The target was a DUF3887 domain-containing protein.

Target sequence: MKKALSILLLLPCLSFAKAPEVLENAMNGYLKDGNTAFITHLIKGSALEDEKSVLTQSNMISQIEAYYGALESWEVLADCPLTDRIRTTYYTMYYENGPVYGYLTTYKKKQGNEVTTKFLFHTEAERILPYTPIQKDQICDSNS

Starting nanobody, numbered sequentially along the chain: EVQLVESGGGLVQAGGSLRLSCVASGITDGGYGMAWYRQPPGNERDWVATIIGDATFYADSVKGRFTVSRDNAKNTLYLQMNSLEPEDTATYYCWDQEYQIWGQGTLVTVSS

Modelled complex:
Amino acid sequence: MKKALSILLLLPCLSFAKAPEVLENAMNGYLKDGNTAFITHLIKGSALEDEKSVLTQSNMISQIEAYYGALESWEVLADCPLTDRIRTTYYTMYYENGPVYGYLTTYKKKQGNEVTTKFLFHTEAERILPYTPIQKDQICDSNS
Amino acid sequence: EVQLVESGGGLVQAGGSLRLSCVASGITDGGYGMAWYRQPPGNERDWVATIIGDATFYADSVKGRFTVSRDNAKNTLYLQMNSLEPEDTATYYCWDQEYQIWGQGTLVTVSS
Repeated sequence: MKKALSILLLLPCLSFAKAPEVLENAMNGYLKDGNTAFITHLIKGSALEDEKSVLTQSNMISQIEAYYGALESWEVLADCPLTDRIRTTYYTMYYENGPVYGYLTTYKKKQGNEVTTKFLFHTEAERILPYTPIQKDQICDSNS
Repeated sequence: EVQLVESGGGLVQAGGSLRLSCVASGITDGGYGMAWYRQPPGNERDWVATIIGDATFYADSVKGRFTVSRDNAKNTLYLQMNSLEPEDTATYYCWDQEYQIWGQGTLVTVSS
């Protein structure tokens, strides 16, 4: 007679990485108002805020949309604190025909606002994530 | 320090060709997106062409005439411009996604 059961099933982690408000606003702007709204919200109130950044970054997303189709949804992959005031959030955007990976480094001002200090997105995971292949709970670890 | 330096601009007759180069110093991995923009005299800076990984994209006004390419071993972005028209007269700028920087520009003048 064969053993029927020997595998311990791990419950999925109930805690998910939490996006900064600036990223949530940018993603909601994208889904509602298009790719220019994504960039506009992402850099709002930061030293990165200027018309050339909106121009260049929105064009990159338009070209991704020509390649992958429309944005459908998004997800935070990890929230990686460096200090109490600096963190990097890794995310993915799900398009009709492929994913885009991104990161966002934010700074918490004394007034409580989080502003973007650096961001990047790319169709290739190895350009964004610290190492690949990985699981979500490993993104902030540098040991691989 | 990361820098972009464009070259290859100049005066050319309509129907002629030019090849622009953008050398990226201080960049060791050329896999990120890079683009060409142009600014006609007295006008805003307009998108021309982009390369992201192996994919290339072109503004409608340059499709079939311009080719963007990249040599990662030389950290150099190229723009091959064929069948040039007077409307292509502009300062051409290189842009890099990873560092979010511009080059100084190179002037292209197409005479009729």

All structures and binding effects described here were computed predictions, not measurements.

The first mutant, Y32G in CDR1, was predicted to bind better than the starting nanobody. Tyr32 had lain against the target's Leu120, His122 and Arg127, hydrogen bonding to the Arg127 backbone, whereas glycine only grazed Leu120 and His122. Binder Asp29 lost its salt bridge to Arg127, but Ile52 reached His122 and the Gln97 backbone gained a hydrogen bond to target Gln57. Removing the ring may have let the other loops settle more favorably. This mutant became the template.

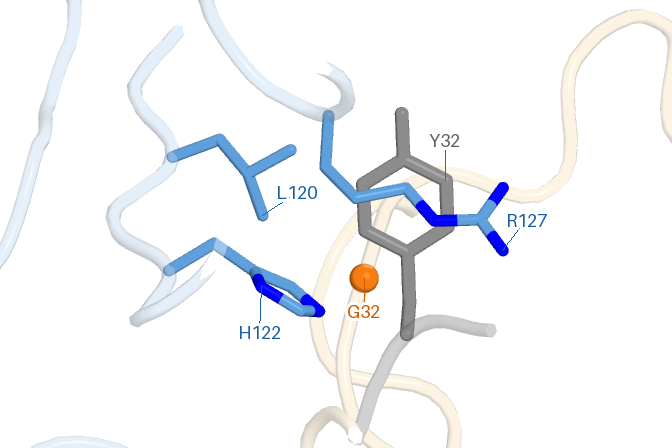
Y32G beside target Leu120, His122 and Arg127, with the old side chain in gray, the new in orange and target residues in blue. Here and below, any dashes link polar atoms that lie close in one sampled model; the text follows the consensus of the predictions, so the two can differ.

G53R, in CDR2, was expected to hurt badly. Gly53 had skimmed target His122 and Glu124, and arginine formed a salt bridge with the latter. However, the Ile52 and Gln97 contacts just gained disappeared, suggesting that making room for the long side chain disturbed the surrounding fit.

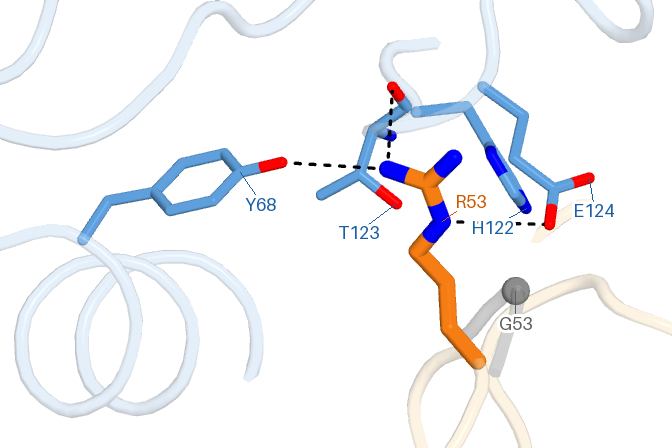
G53R with target Tyr68, His122, Thr123 and Glu124.

Combining G32D in CDR1 with I52P in CDR2 gave far worse predicted binding. Ile52 had rested against target Met60 and His122, but the mutant could not be placed reliably on the target, so there were no new contacts to interpret and neither mutation could be singled out.

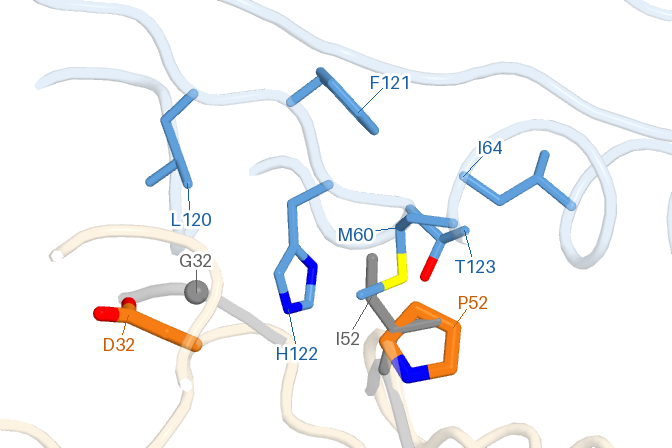
I52P and G32D with target Met60, Ile64 and Leu120 through Thr123.

In CDR3, Q97F was predicted to bind far worse. Gln97 had fitted against target Met60 and Leu120 while hydrogen bonding to the Phe121 backbone. A phenyl ring cannot make that bond, a plausible cause, although this complex was too uncertain to show what the ring did.

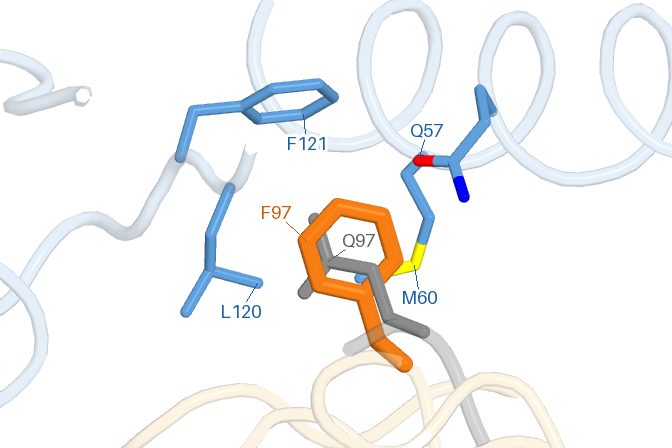
Q97F with target Gln57, Met60, Leu120 and Phe121.

The CDR2 pair I52N and F57H was expected to hurt considerably. Asn52 kept isoleucine's neighbors and added a hydrogen bond to the target's Thr123 backbone. His57 bonded to target Gln63 but left Tyr67, which phenylalanine had contacted, and binder Tyr37 and Thr50 lost their hydrogen bonds to Asn59 and Gln63. Trading nonpolar surface for polar groups may have been costly, though the two effects could not be separated.

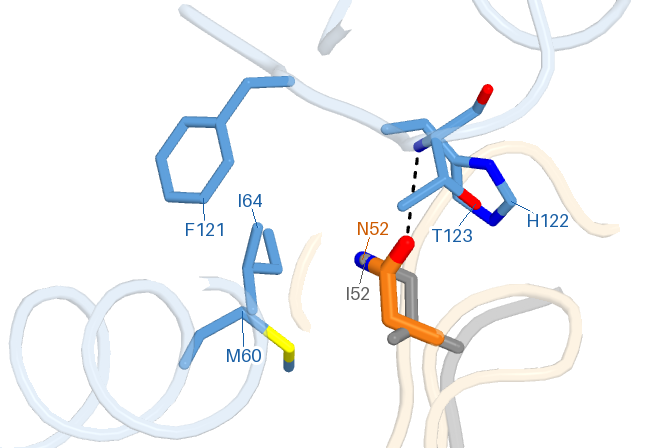
I52N with target Met60, Ile64, Phe121, His122 and Thr123.

F57W left predicted binding about the same. Tryptophan preserved the contacts with target Gln63 and Tyr67 and added a hydrogen bond to the Gln63 backbone, while binder Ala55 lost touch with Tyr67. The gains and losses apparently balanced, and the template kept Phe57.

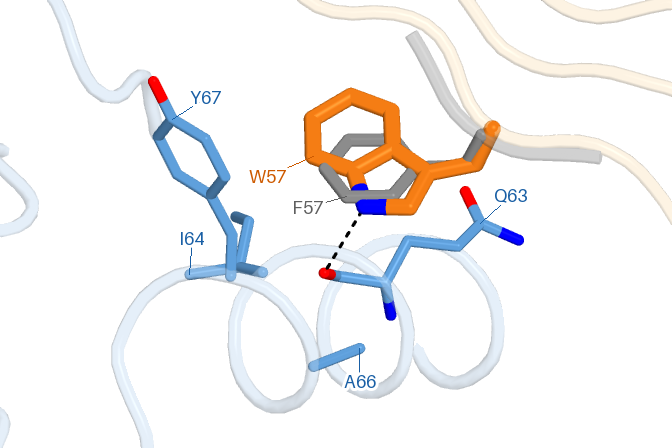
F57W with target Gln63, Ile64, Ala66 and Tyr67.

With I52L, the nanobody was predicted to bind better. Leucine still met target Met60 and His122 and now reached Ile64, while binder Thr50 came against Met60. Leucine branches one carbon farther from the backbone than isoleucine, which probably suited this largely hydrophobic patch. The mutation joined Y32G in the template.

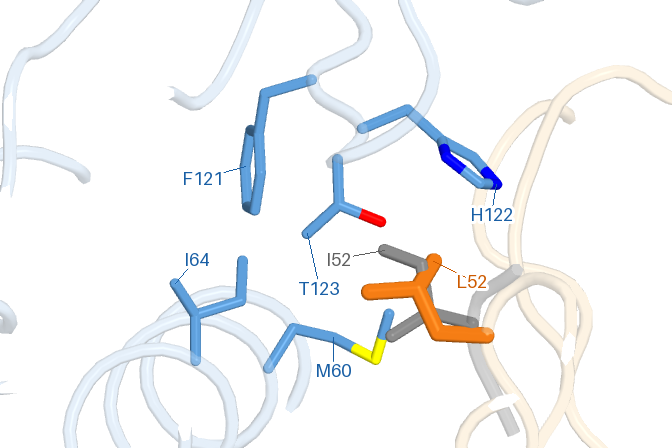
I52L with target Met60, Ile64, Phe121, His122 and Thr123.

At the same position, L52Y was expected to hurt greatly. Tyrosine retained leucine's partners and hydrogen bonded to the target's Phe121 backbone, but the bond between the binder's Gln97 backbone and target Gln57 was lost. The ring may have been too bulky to fit without shifting CDR3.

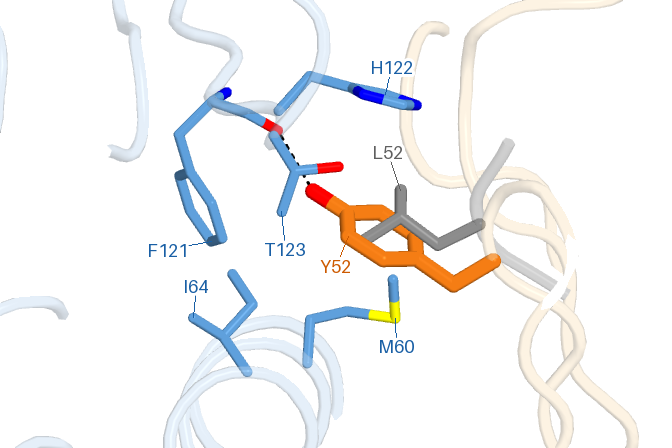
L52Y with target Met60, Ile64, Phe121, His122 and Thr123.

The G53Q mutant was predicted to bind much worse than the template. Glutamine made only glancing contact with target Thr123 and Glu124, and the neighboring binder Leu52 came away from Met60 and Ile64. Together with the arginine result, this suggested that CDR2 needed glycine's small size or backbone freedom to seat residue 52.

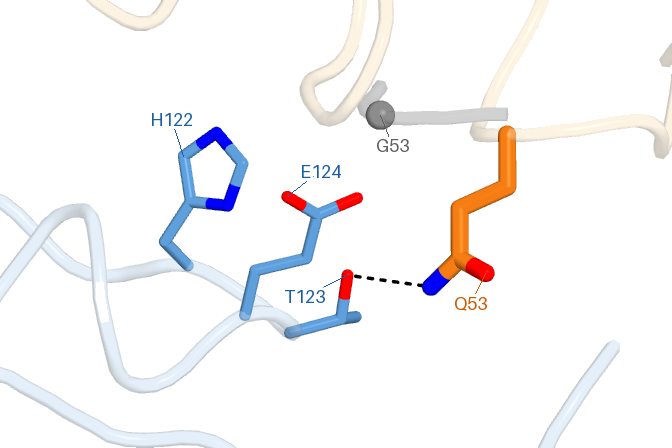
G53Q with target His122, Thr123 and Glu124.

On its own, G32D was expected to hurt severely. Where glycine had made little contact, aspartate formed a salt bridge with target Arg127, but binder Glu98 lost its bridge to Lys118. Both tyrosine and aspartate had now engaged the target more than glycine and fared worse, so a side chain here probably compromised the wider fit.

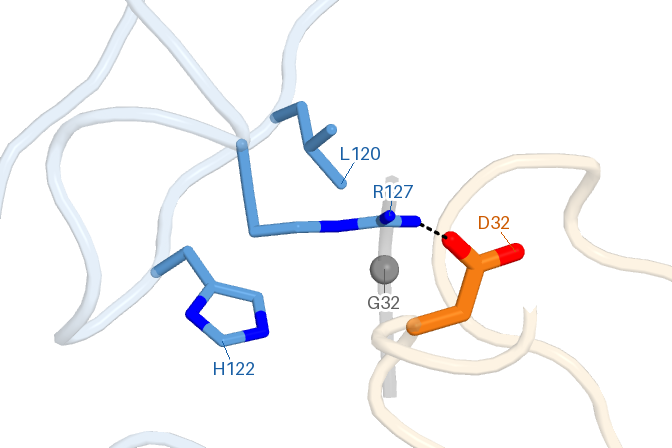
G32D with target Leu120, His122 and Arg127.

Predicted binding was worse with W95T in CDR3. The broad indole had covered Thr56, Gln57 and Met60 on the target's helix, whereas threonine scarcely reached Thr56. New contacts from binder Tyr37 and Glu98 apparently could not make up for the lost packing.

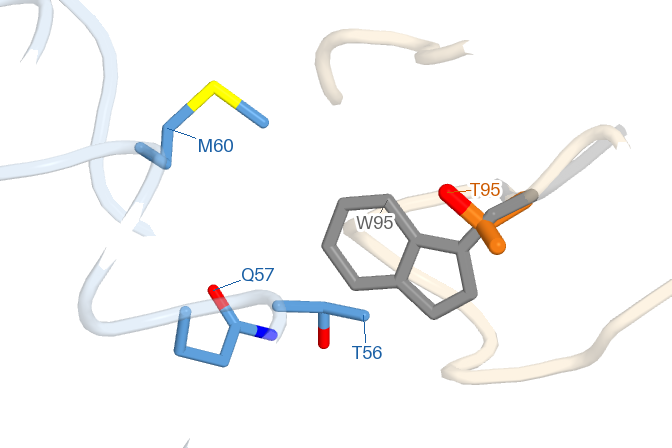
W95T with target Thr56, Gln57 and Met60.

G33P, in CDR1, was predicted to bind far worse. Proline pressed against target Met60 and His122, which glycine had only brushed. Binder Thr50 and Leu52 lost their contact with Met60, and the Gln97 backbone lost its bond to target Gln57. The rigid ring may have reshaped the loop or crowded its neighbors.

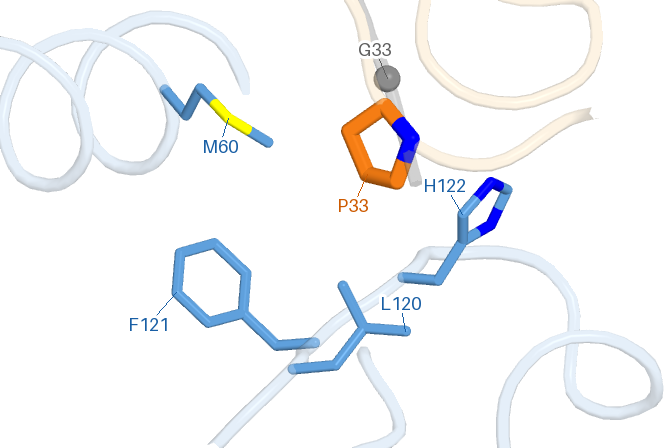
G33P with target Met60, Leu120, Phe121 and His122.

Together, G31A in CDR1 and A55L in CDR2 were expected to help. Ala31, like glycine, stayed at the fringe of target Leu120, His122 and Arg127, and binder Leu55, like alanine, leaned on target Tyr67. Leucine might have covered more of that ring, but binder Thr50 and Leu52 drew away from Met60, and the contacts did not clearly explain the gain. Neither mutation could be credited alone, and both entered the template.

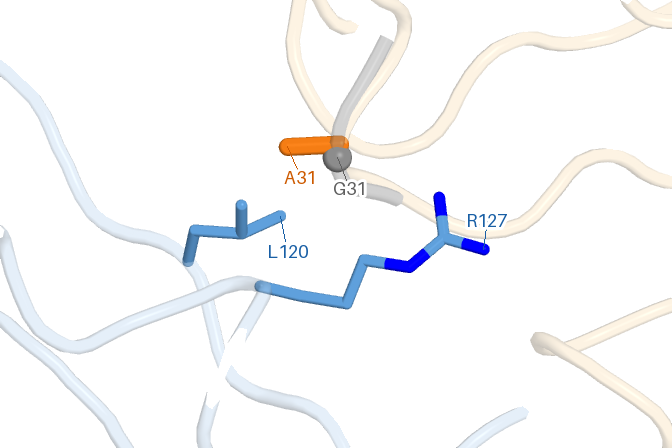
G31A with target Leu120 and Arg127.

The L55D mutant was predicted to bind worse than this new template. Aspartate gave up leucine's contact with target Tyr67 and only just reached Thr123, although binder Leu52 regained Met60. A short, charged side chain was presumably a poor partner for the aromatic surface.

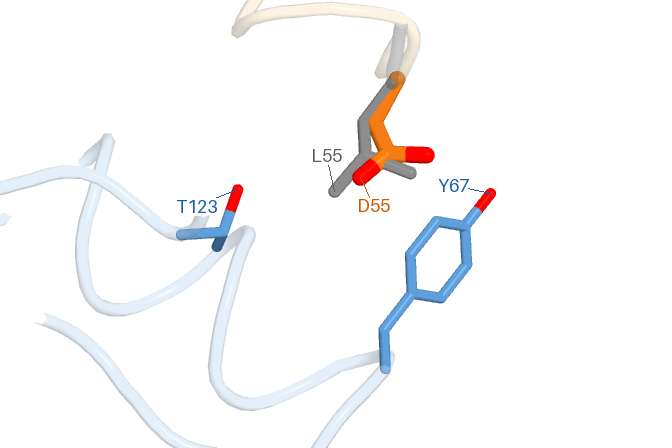
L55D with target Tyr67 and Thr123.

Y99F, in CDR3, was expected to make little difference. Either ring had only marginal contact with target Lys118, and nothing changed elsewhere, so the hydroxyl seemed unimportant to the interface. Tyr99 was retained.

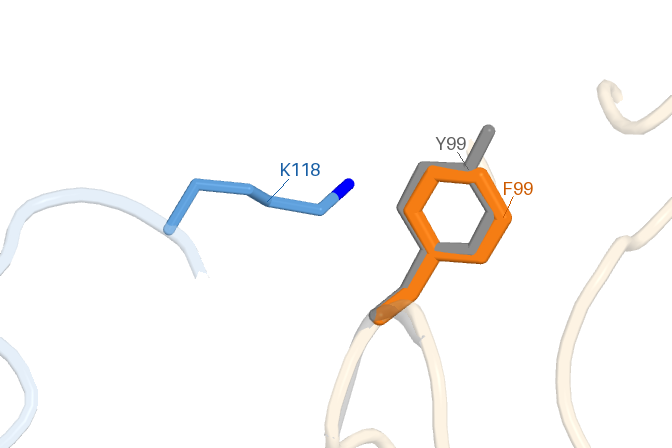
Y99F with target Lys118.

With D54V in CDR2, predicted binding was essentially unchanged. Valine removed a negative charge close to target Glu124 and kept the hydrogen bond from its own backbone to that residue. The repulsion had perhaps been weak, and the template kept Asp54.

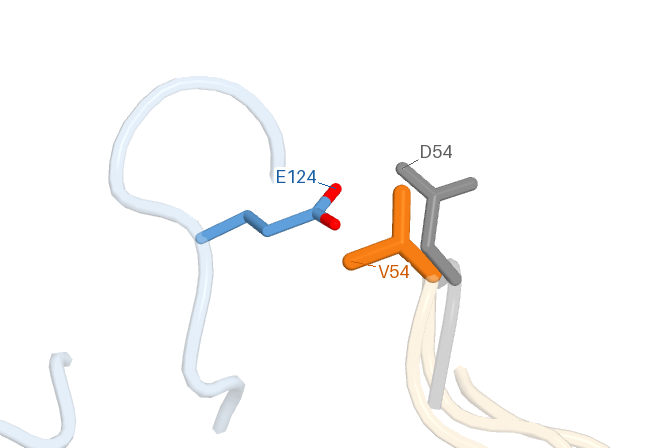
D54V with target Glu124.

The best design therefore carried G31A, Y32G, I52L and A55L. It was predicted to bind far better than the starting nanobody, and its interface was modelled with confidence.

Final sequence: EVQLVESGGGLVQAGGSLRLSCVASGITDGAGGMAWYRQPPGNERDWVATILGDLTFYADSVKGRFTVSRDNAKNTLYLQMNSLEPEDTATYYCWDQEYQIWGQGTLVTVSS

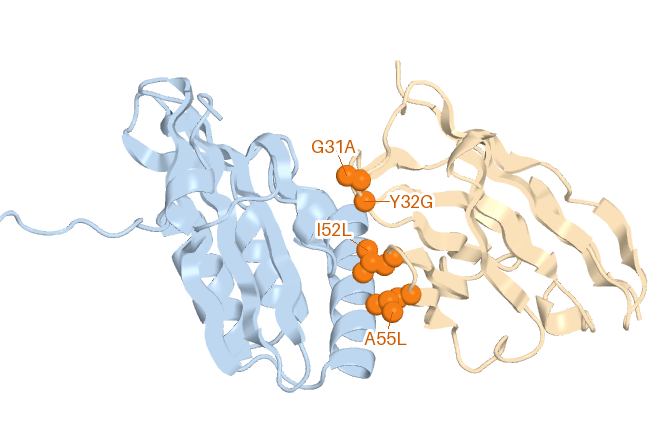
The final complex, with the target in pale blue, the binder in pale orange and side chains that differ from the start as orange spheres.

Overall, the predictions favored a binder that covered the target's helical surface from Thr56 to Tyr67 with well-fitted nonpolar side chains. That meant a large aromatic at binder position 95 over Thr56, Gln57 and Met60, leucine at 52 against Ile64 and nearby His122, a hydrophobic residue at 55 against Tyr67, and phenylalanine or tryptophan at 57 across Gln63 and Tyr67. They also favored glutamine at 97, which linked that helix to the backbone of the target's Phe121 strand. Binder Tyr37, Trp47, Thr50, Glu98, Gln100 and Trp102 contributed contacts but were never varied, while positions 54 and 99 tolerated the mutations tried.

Glycine was preferred at binder positions 32, 33 and 53, despite making little contact itself. The predictions argued against filling those sites, putting an aromatic ring at 52 or 97, shrinking Trp95 or placing aspartate at 55. A new salt bridge or hydrogen bond was no guarantee of better predicted binding, particularly when it came at the expense of existing contacts.